Researcher: The target is an NleG family T3SS effector from Escherichia coli: RSTSKTPSYTKSVSWQHHPQSQESIQDKISQCKFPVSSGNFQCPPESIQCPITLERPEEGVFVKNSDSSAVCTLFDVDALSRVVNDGSVHPLTRAPITPSMIVKPEECKYDPARGSFIIKDS

The starting nanobody is: EVQLVESGGRLVRTGGSLRLSCAASGRTSSIKLAGWFRQAPGKEREVVAAINTSGGRTWHADFVKGRFTISRDNAKNTVYLQMNSLKPEDTAVYYCAAQDERYWNIASIAYWGQGTQVTVSS

Co-folded model of the target and the binder:
Amino acid sequence: RSTSKTPSYTKSVSWQHHPQSQESIQDKISQCKFPVSSGNFQCPPESIQCPITLERPEEGVFVKNSDSSAVCTLFDVDALSRVVNDGSVHPLTRAPITPSMIVKPEECKYDPARGSFIIKDS
Amino acid sequence: EVQLVESGGRLVRTGGSLRLSCAASGRTSSIKLAGWFRQAPGKEREVVAAINTSGGRTWHADFVKGRFTISRDNAKNTVYLQMNSLKPEDTAVYYCAAQDERYWNIASIAYWGQGTQVTVSS
Repeated sequence: RSTSKTPSYTKSVSWQHHPQSQESIQDKISQCKFPVSSGNFQCPPESIQCPITLERPEEGVFVKNSDSSAVCTLFDVDALSRVVNDGSVHPLTRAPITPSMIVKPEECKYDPARGSFIIKDS
Repeated sequence: EVQLVESGGRLVRTGGSLRLSCAASGRTSSIKLAGWFRQAPGKEREVVAAINTSGGRTWHADFVKGRFTISRDNAKNTVYLQMNSLKPEDTAVYYCAAQDERYWNIASIAYWGQGTQVTVSS
């Protein structure tokens, strides 16, 4: 079967961080947002509230607490988008938000032992 | 135009209890979210608990869950933090905070109190 062969380049260029990282975060929010229903997760009703509005979101998005954390938090999409527009830090942990921290609902489950949402094992 | 005054901080023994109060005055009808933050020496200010003023929904950080309870007396425009099973690591200045938007961002909290010192000794 065919093999792949990549041409060599003489140099690579390092890019400094650009505002497009924030646009990439907003793109991930749009890709990963979902309609929230109280029956969608096997969890207590209070676990389906956004910690920065303290309301049940109509549209939600899961954000990992940090790049290395398996714990994720449900946010209201509109509220999170405004926080990201104001700055790129996680509202609870102050960690920088990266696109990889924003995950789809099927990647998450509720862990009753922790009392939190976590990333599913694959 | 909203003023927040904390009270109740003092020295207590490990395992002890303490109730903090935050009295709000001025345009208190504009407050949508209220909460408690703490700052230990040499550390960044961190959110402890929050309450939604319209629905009374609450949120507590994992490191105080089961030990601290936020509550609000709407008639008195006062927010409380009941602190039980206190540990030396709870030693910090505790700040009352309030927000006049439907969400809060740690970087742009609208109103802060002056803080009240809690010291937990062994």

How does it sit, numbering each chain sequentially?

Modeller: Every structure and binding effect here, however plausible, is computed rather than measured. The binder's Leu33 in CDR1 and Ala50, Asn52 and Trp59 in CDR2 gather around target Leu54. In CDR3, Tyr103 lies between the target's Ile52 loop and the helix bearing Arg82 and Val83, while binder Trp104 makes a backbone-to-backbone hydrogen bond with that isoleucine.

Researcher: Rate aspartate in place of Leu33, which touches target Leu54, as positive, negative or null for predicted affinity.

Modeller: Strongly negative, most likely. No reliable pose emerges, probably because burying a charge against leucine is costly.

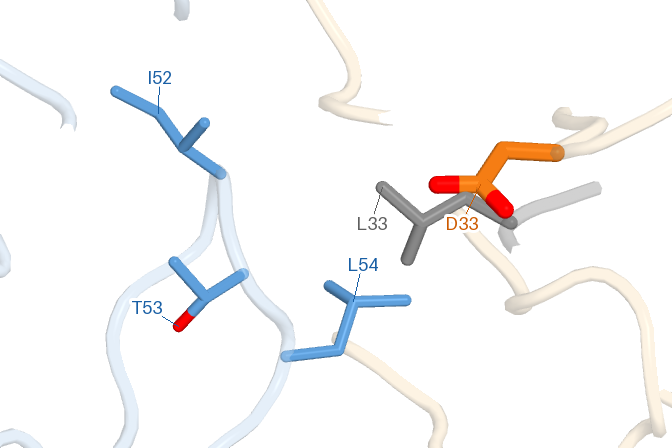
Aspartate in place of Leu33 near target Ile52, Thr53 and Leu54, with the old side chain gray, the new orange and the target blue. Each close-up shows one of several predicted models, with close polar atoms joined by dashes; the text follows the consensus of the predictions, so the two can differ.

Researcher: Suppose glutamate replaces Leu33, beside target Leu54, and alanine replaces Arg57, which grazes the same loop. What happens?

Modeller: Predicted binding falls sharply, with no convincing placement. Another acid beside leucine is suspect, though losing the arginine may contribute.

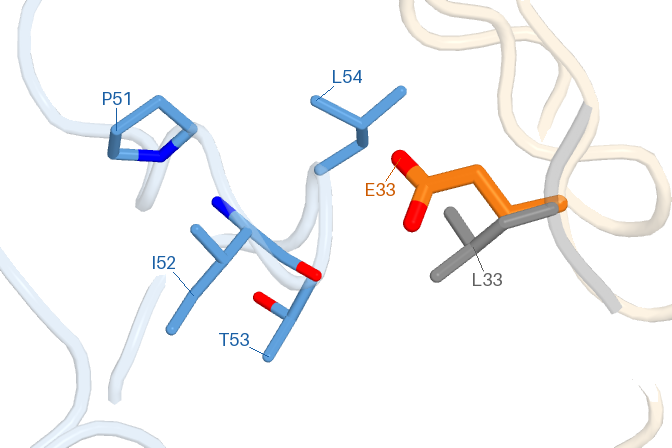
Glutamate in place of Leu33, overlaid on the earlier pose near target Leu54.

Researcher: Is the binder improved by isoleucine in place of Leu33, asparagine for Arg57, valine for Trp104 and threonine for Ile106? The first three positions meet the target's Ile52 and Leu54 loop, the fourth its Pro91 and Arg94.

Modeller: It appears not; modelled binding worsens and the pose becomes uncertain. Smaller CDR3 side chains may sacrifice hydrophobic contact, but no mutation is isolated.

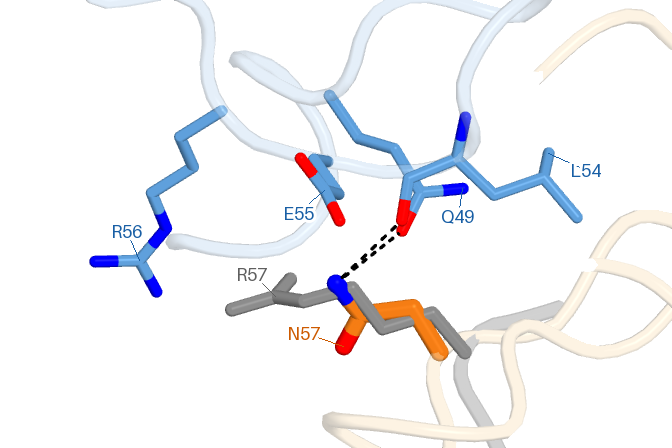
Asparagine in place of Arg57, near target Gln49, Leu54, Glu55 and Arg56.

Researcher: Rate asparagine in place of Trp104, which rests on target Ile52, with tryptophan in place of Asn105, which touches target Val83.

Modeller: Strongly negative, the prediction says, with no settled pose. An aromatic ring one position along apparently cannot stand in for the original.

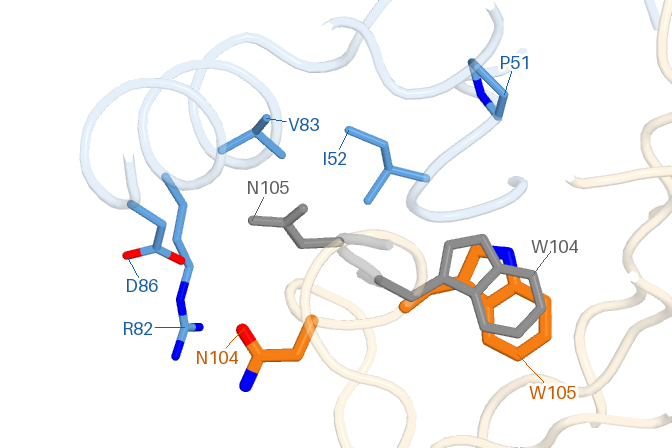
Asparagine in place of Trp104 and tryptophan in place of Asn105, near target Ile52 and Val83.

Researcher: What happens with arginine in place of Leu33, leucine for binder Thr53, lysine for Arg102 and aspartate for Ile109? Leu33 contacts target Leu54, Arg102 brushes target Ile52 and Thr53, and the others lack steady partners.

Modeller: Expected binding drops steeply, leaving no dependable pose. Charge at position 33 is again a plausible cause, though these mutations cannot be separated.

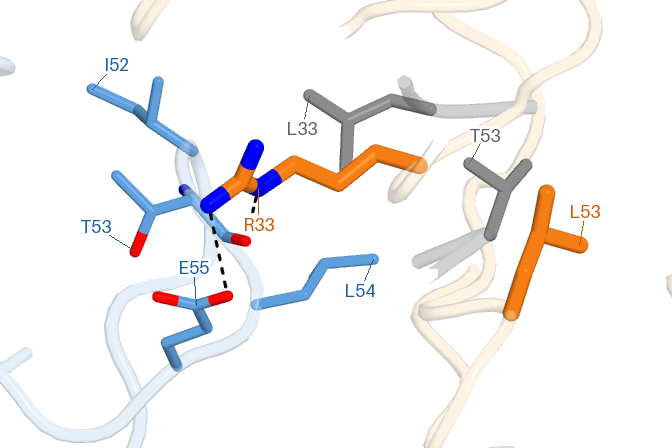
Arginine in place of Leu33 and leucine in place of binder Thr53, near target Leu54 and Glu55.

Researcher: Does arginine in place of Tyr103 help? The tyrosine contacts target Ile52, Thr53, Ala79, Arg82 and Val83.

Modeller: It appears not; predicted binding is far weaker and the placement unresolved. Arginine probably suits this largely nonpolar patch poorly and may repel target Arg82.

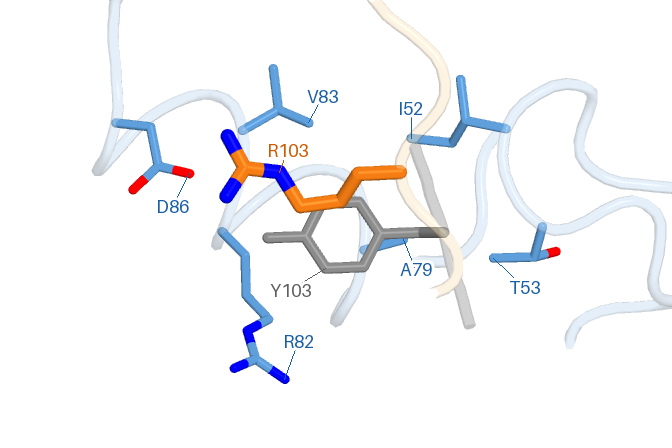
Arginine in place of Tyr103, overlaid on the earlier pose near target Ile52, Arg82 and Val83.

Researcher: Rate tyrosine in place of Ala50, against target Leu54, with valine in place of Trp104, against target Ile52.

Modeller: Very negative, by prediction, and no clear pose forms. Tyrosine could crowd the leucine, valine could leave the isoleucine uncovered, or both.

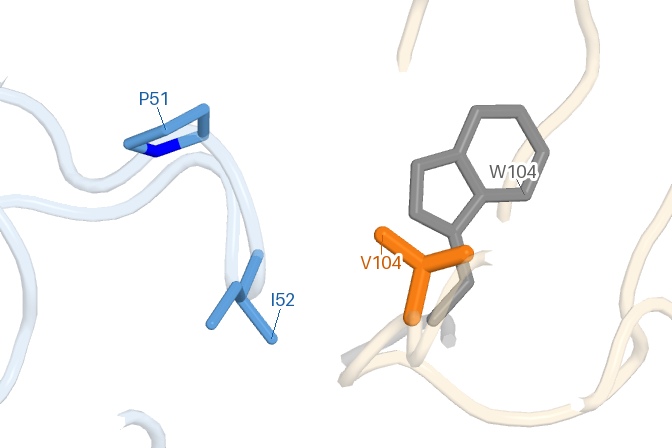
Valine in place of Trp104, near target Pro51 and Ile52.

Researcher: What follows from serine in place of Tyr103, which bridges the target's loop and helix?

Modeller: Computed binding decreases greatly, without a trustworthy pose. Serine retains a hydroxyl, so the ring's reach and surface seem to matter.

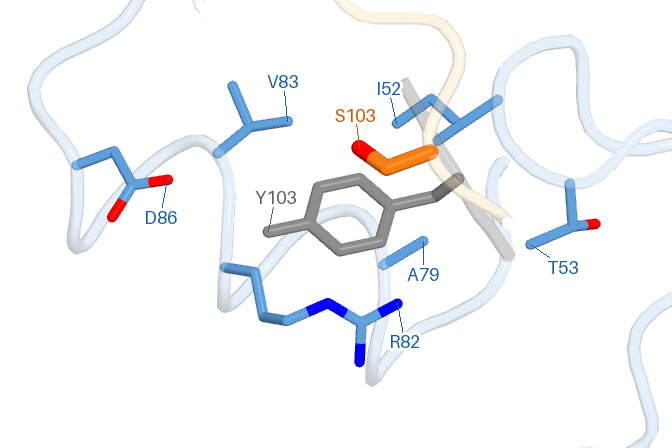
Serine in place of Tyr103, near target Ile52, Ala79, Arg82 and Val83.

Researcher: Is the starting design improved by isoleucine in place of Leu33, valine for Ala50, serine for Asn52 and serine for Ala110? The first three touch target Leu54; Ala110 has no steady contact.

Modeller: It appears so in the prediction, and this becomes the incumbent. Ile33 and Val50 sit against target Leu54, which Ser52 only skims. Salt bridges form from binder Glu101 to target Arg82 and from binder Arg102 to target Glu55, the latter pair also packing together. Binder Trp59 and Asn105 release target Leu54 and Val83, respectively. Repacking around the leucine may let CDR3 settle differently, but no single mutation earns the credit.

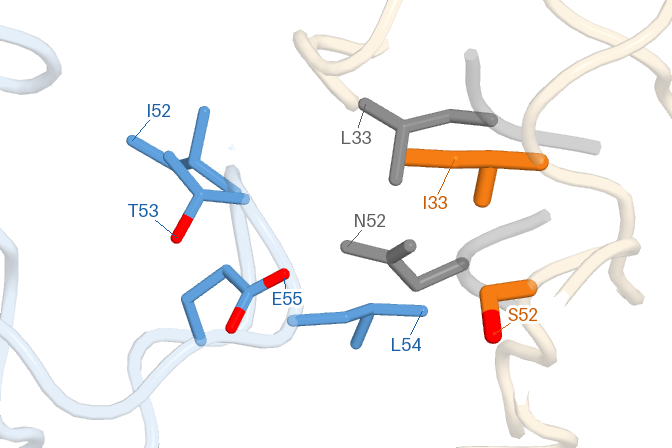
Isoleucine in place of Leu33 and serine in place of Asn52, near target Leu54 and Glu55.

Researcher: Rate glycine in place of Ala107, which just reaches target Ser88.

Modeller: Strongly negative, as modelled, with no secure pose. So faint a contact hardly explains that; glycine may loosen CDR3 in this sequence.

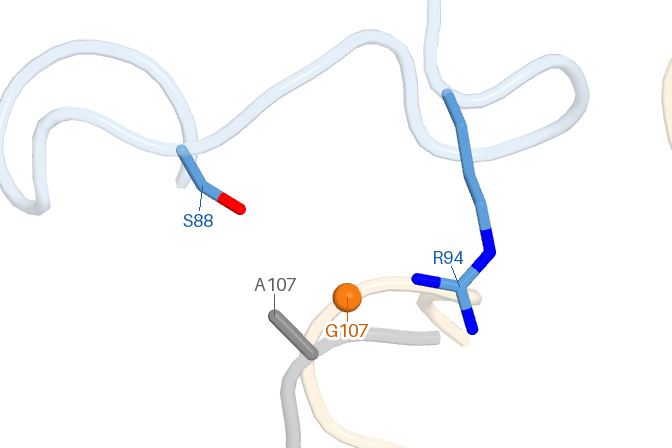
Glycine in place of Ala107, near target Ser88 and Arg94.

Researcher: Suppose alanine returns in place of Val50, against target Leu54, and serine replaces Thr58, whose backbone hydrogen-bonds to target Gln49. What happens?

Modeller: Predicted binding increases, making this the incumbent. Both contacts persist. Binder Arg57 gains a hydrogen bond to target Leu54's backbone and Trp59 meets target Gln49, while Arg102 stops packing against target Glu55. The smaller side chains may together let CDR2 sit closer.

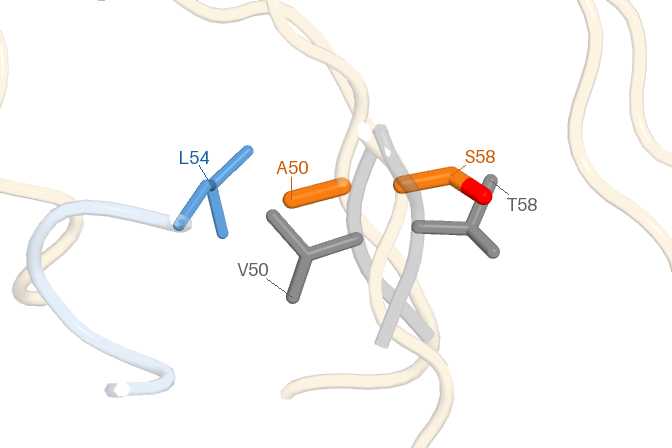
Alanine in place of Val50 and serine in place of Thr58, with target Leu54.

Researcher: Is it improved by isoleucine in place of Ala50, methionine for Trp59, aspartate for Tyr103 and isoleucine for Trp104? On the target, the alanine touches Leu54; the first tryptophan Gln49, Pro51 and Leu92; the tyrosine Ile52, Arg82, Val83 and Asp86; and the second tryptophan Ile52.

Modeller: It appears not; expected binding is far worse, with no credible pose. Removing three aromatic side chains probably strips away much of the packing surface.

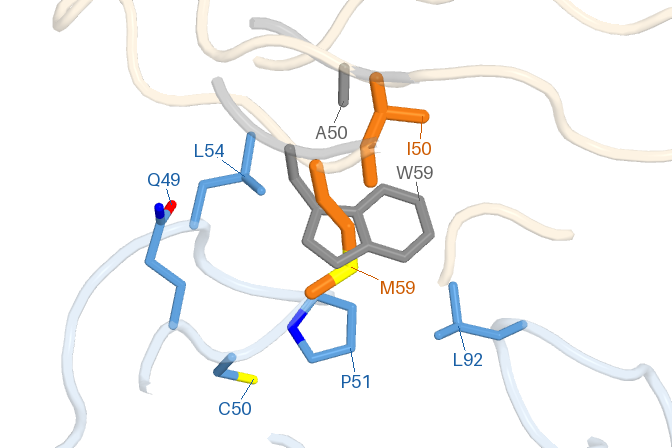
Methionine in place of Trp59 and isoleucine in place of Ala50, near target Pro51, Leu54 and Leu92.

Researcher: Rate aspartate in place of Tyr103 alone. Besides packing, that tyrosine hydrogen-bonds to the target's Asp86 and Val83 backbone.

Modeller: Negative for predicted affinity. Asp103 still touches target Ile52 and forms a salt bridge with target Arg82, but Glu101 loses its own, and binder Arg102 presses against that like-charged arginine. Binder Arg57 trades its hydrogen bond to target Leu54 for packing. The new charge pair apparently cannot repay the lost ring and hydrogen bonds.

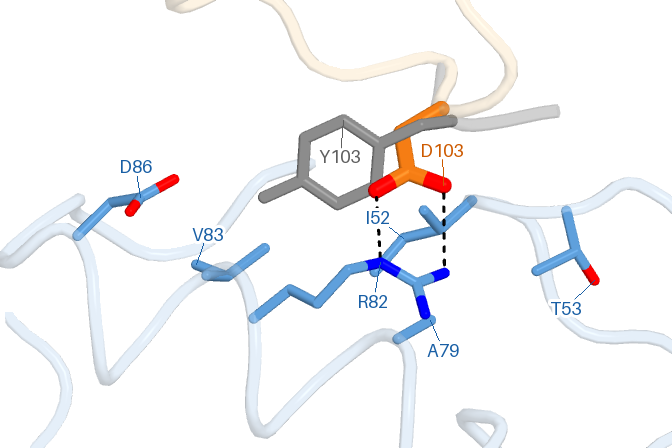
Aspartate in place of Tyr103, near target Ile52, Arg82, Val83 and Asp86.

Researcher: What happens with glycine in place of Ala107 on this incumbent, where the alanine has no steady target contact?

Modeller: Computed binding increases, giving a new incumbent. Gly107 also has no lasting partner, but Tyr103 gains target Ala79, and binder Lys65 loses a hydrogen bond to target Gly115's backbone. The contacts don't explain the reversal; perhaps flexibility pays only with the intervening CDR2 mutations.

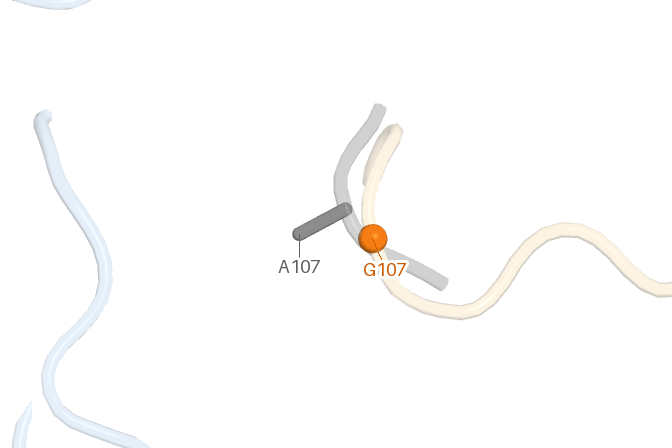
Glycine in place of Ala107, with no target residue close enough to draw.

Researcher: Is binding improved by arginine in place of Glu101, which pairs with target Arg82, and tyrosine in place of Trp104, on target Ile52?

Modeller: It appears not; predicted binding worsens greatly and the pose is indeterminate. Reversing the charge probably creates repulsion, though the smaller ring may also cost something.

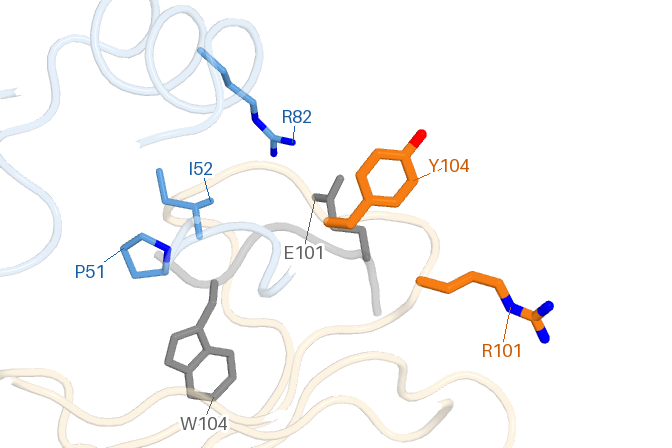
Tyrosine in place of Trp104 and arginine in place of Glu101, overlaid on the earlier pose near target Ile52 and Arg82.

Researcher: Rate phenylalanine in place of Ile33, valine for Arg57, histidine for Ser58 and alanine for Ser108. Their respective target partners are Leu54; Glu55 and Leu54's backbone; Gln49; and, faintly, Arg82.

Modeller: Strongly negative, by prediction, with no firm placement. Valine cannot keep Arg57's salt bridge to target Glu55, and phenylalanine may be too bulky, but their shares are unknown.

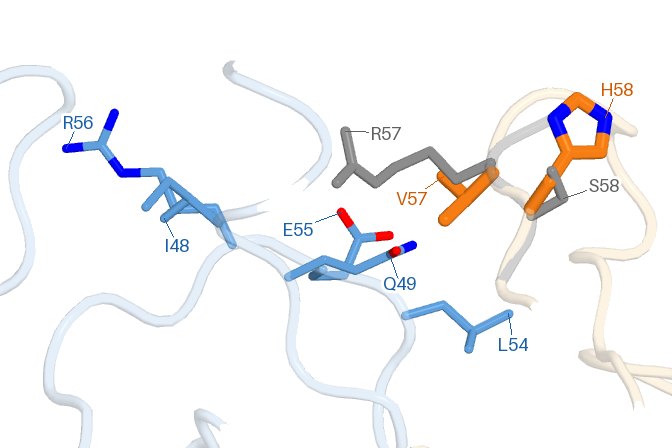
Valine in place of Arg57 and histidine in place of Ser58, overlaid on the earlier pose near target Gln49, Leu54 and Glu55.

Researcher: Which design comes out best?

Modeller: The incumbent carrying Ile33, Ser52, Ser58, Gly107 and Ser110, confidently posed and predicted to bind far better than the start: EVQLVESGGRLVRTGGSLRLSCAASGRTSSIKIAGWFRQAPGKEREVVAAISTSGGRSWHADFVKGRFTISRDNAKNTVYLQMNSLKPEDTAVYYCAAQDERYWNIGSISYWGQGTQVTVSS

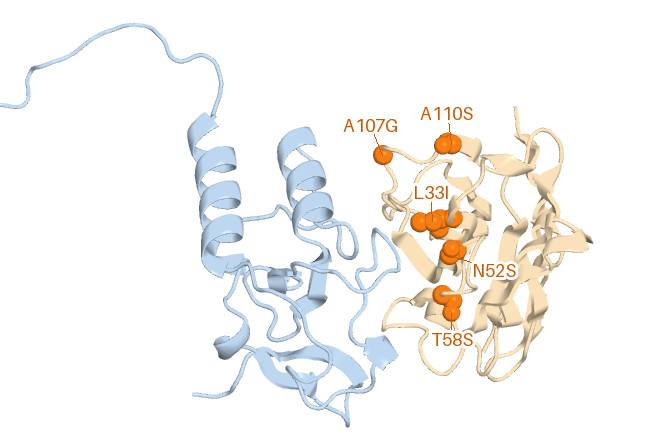
The final complex, target pale blue and binder pale orange, with side chains differing from the start as orange spheres.

Researcher: What does this target want from a binder?

Modeller: The predictions favor a snug nonpolar cradle for target Leu54: an aliphatic residue at binder position 33, a small one at 50, and Trp59, which also covers target Pro51 and Leu92. They favor aromatic Tyr103 spanning target Ile52 and the helix, Trp104 on that isoleucine, and backbone hydrogen bonds from binder positions 58 and 104.

Around that core they favor complementary charges: binder Arg57 and Arg102 with target Glu55, Glu101 with target Arg82, and framework Glu44 with target Arg94. They disfavor charge at binder position 33 and losing Tyr103's ring. Less certainly, since those mutations came in groups, they disfavor bulk at 33 or 50, replacing Trp104, and reversing Glu101's charge. Whether they favor glycine at 107 depends on the rest of the binder.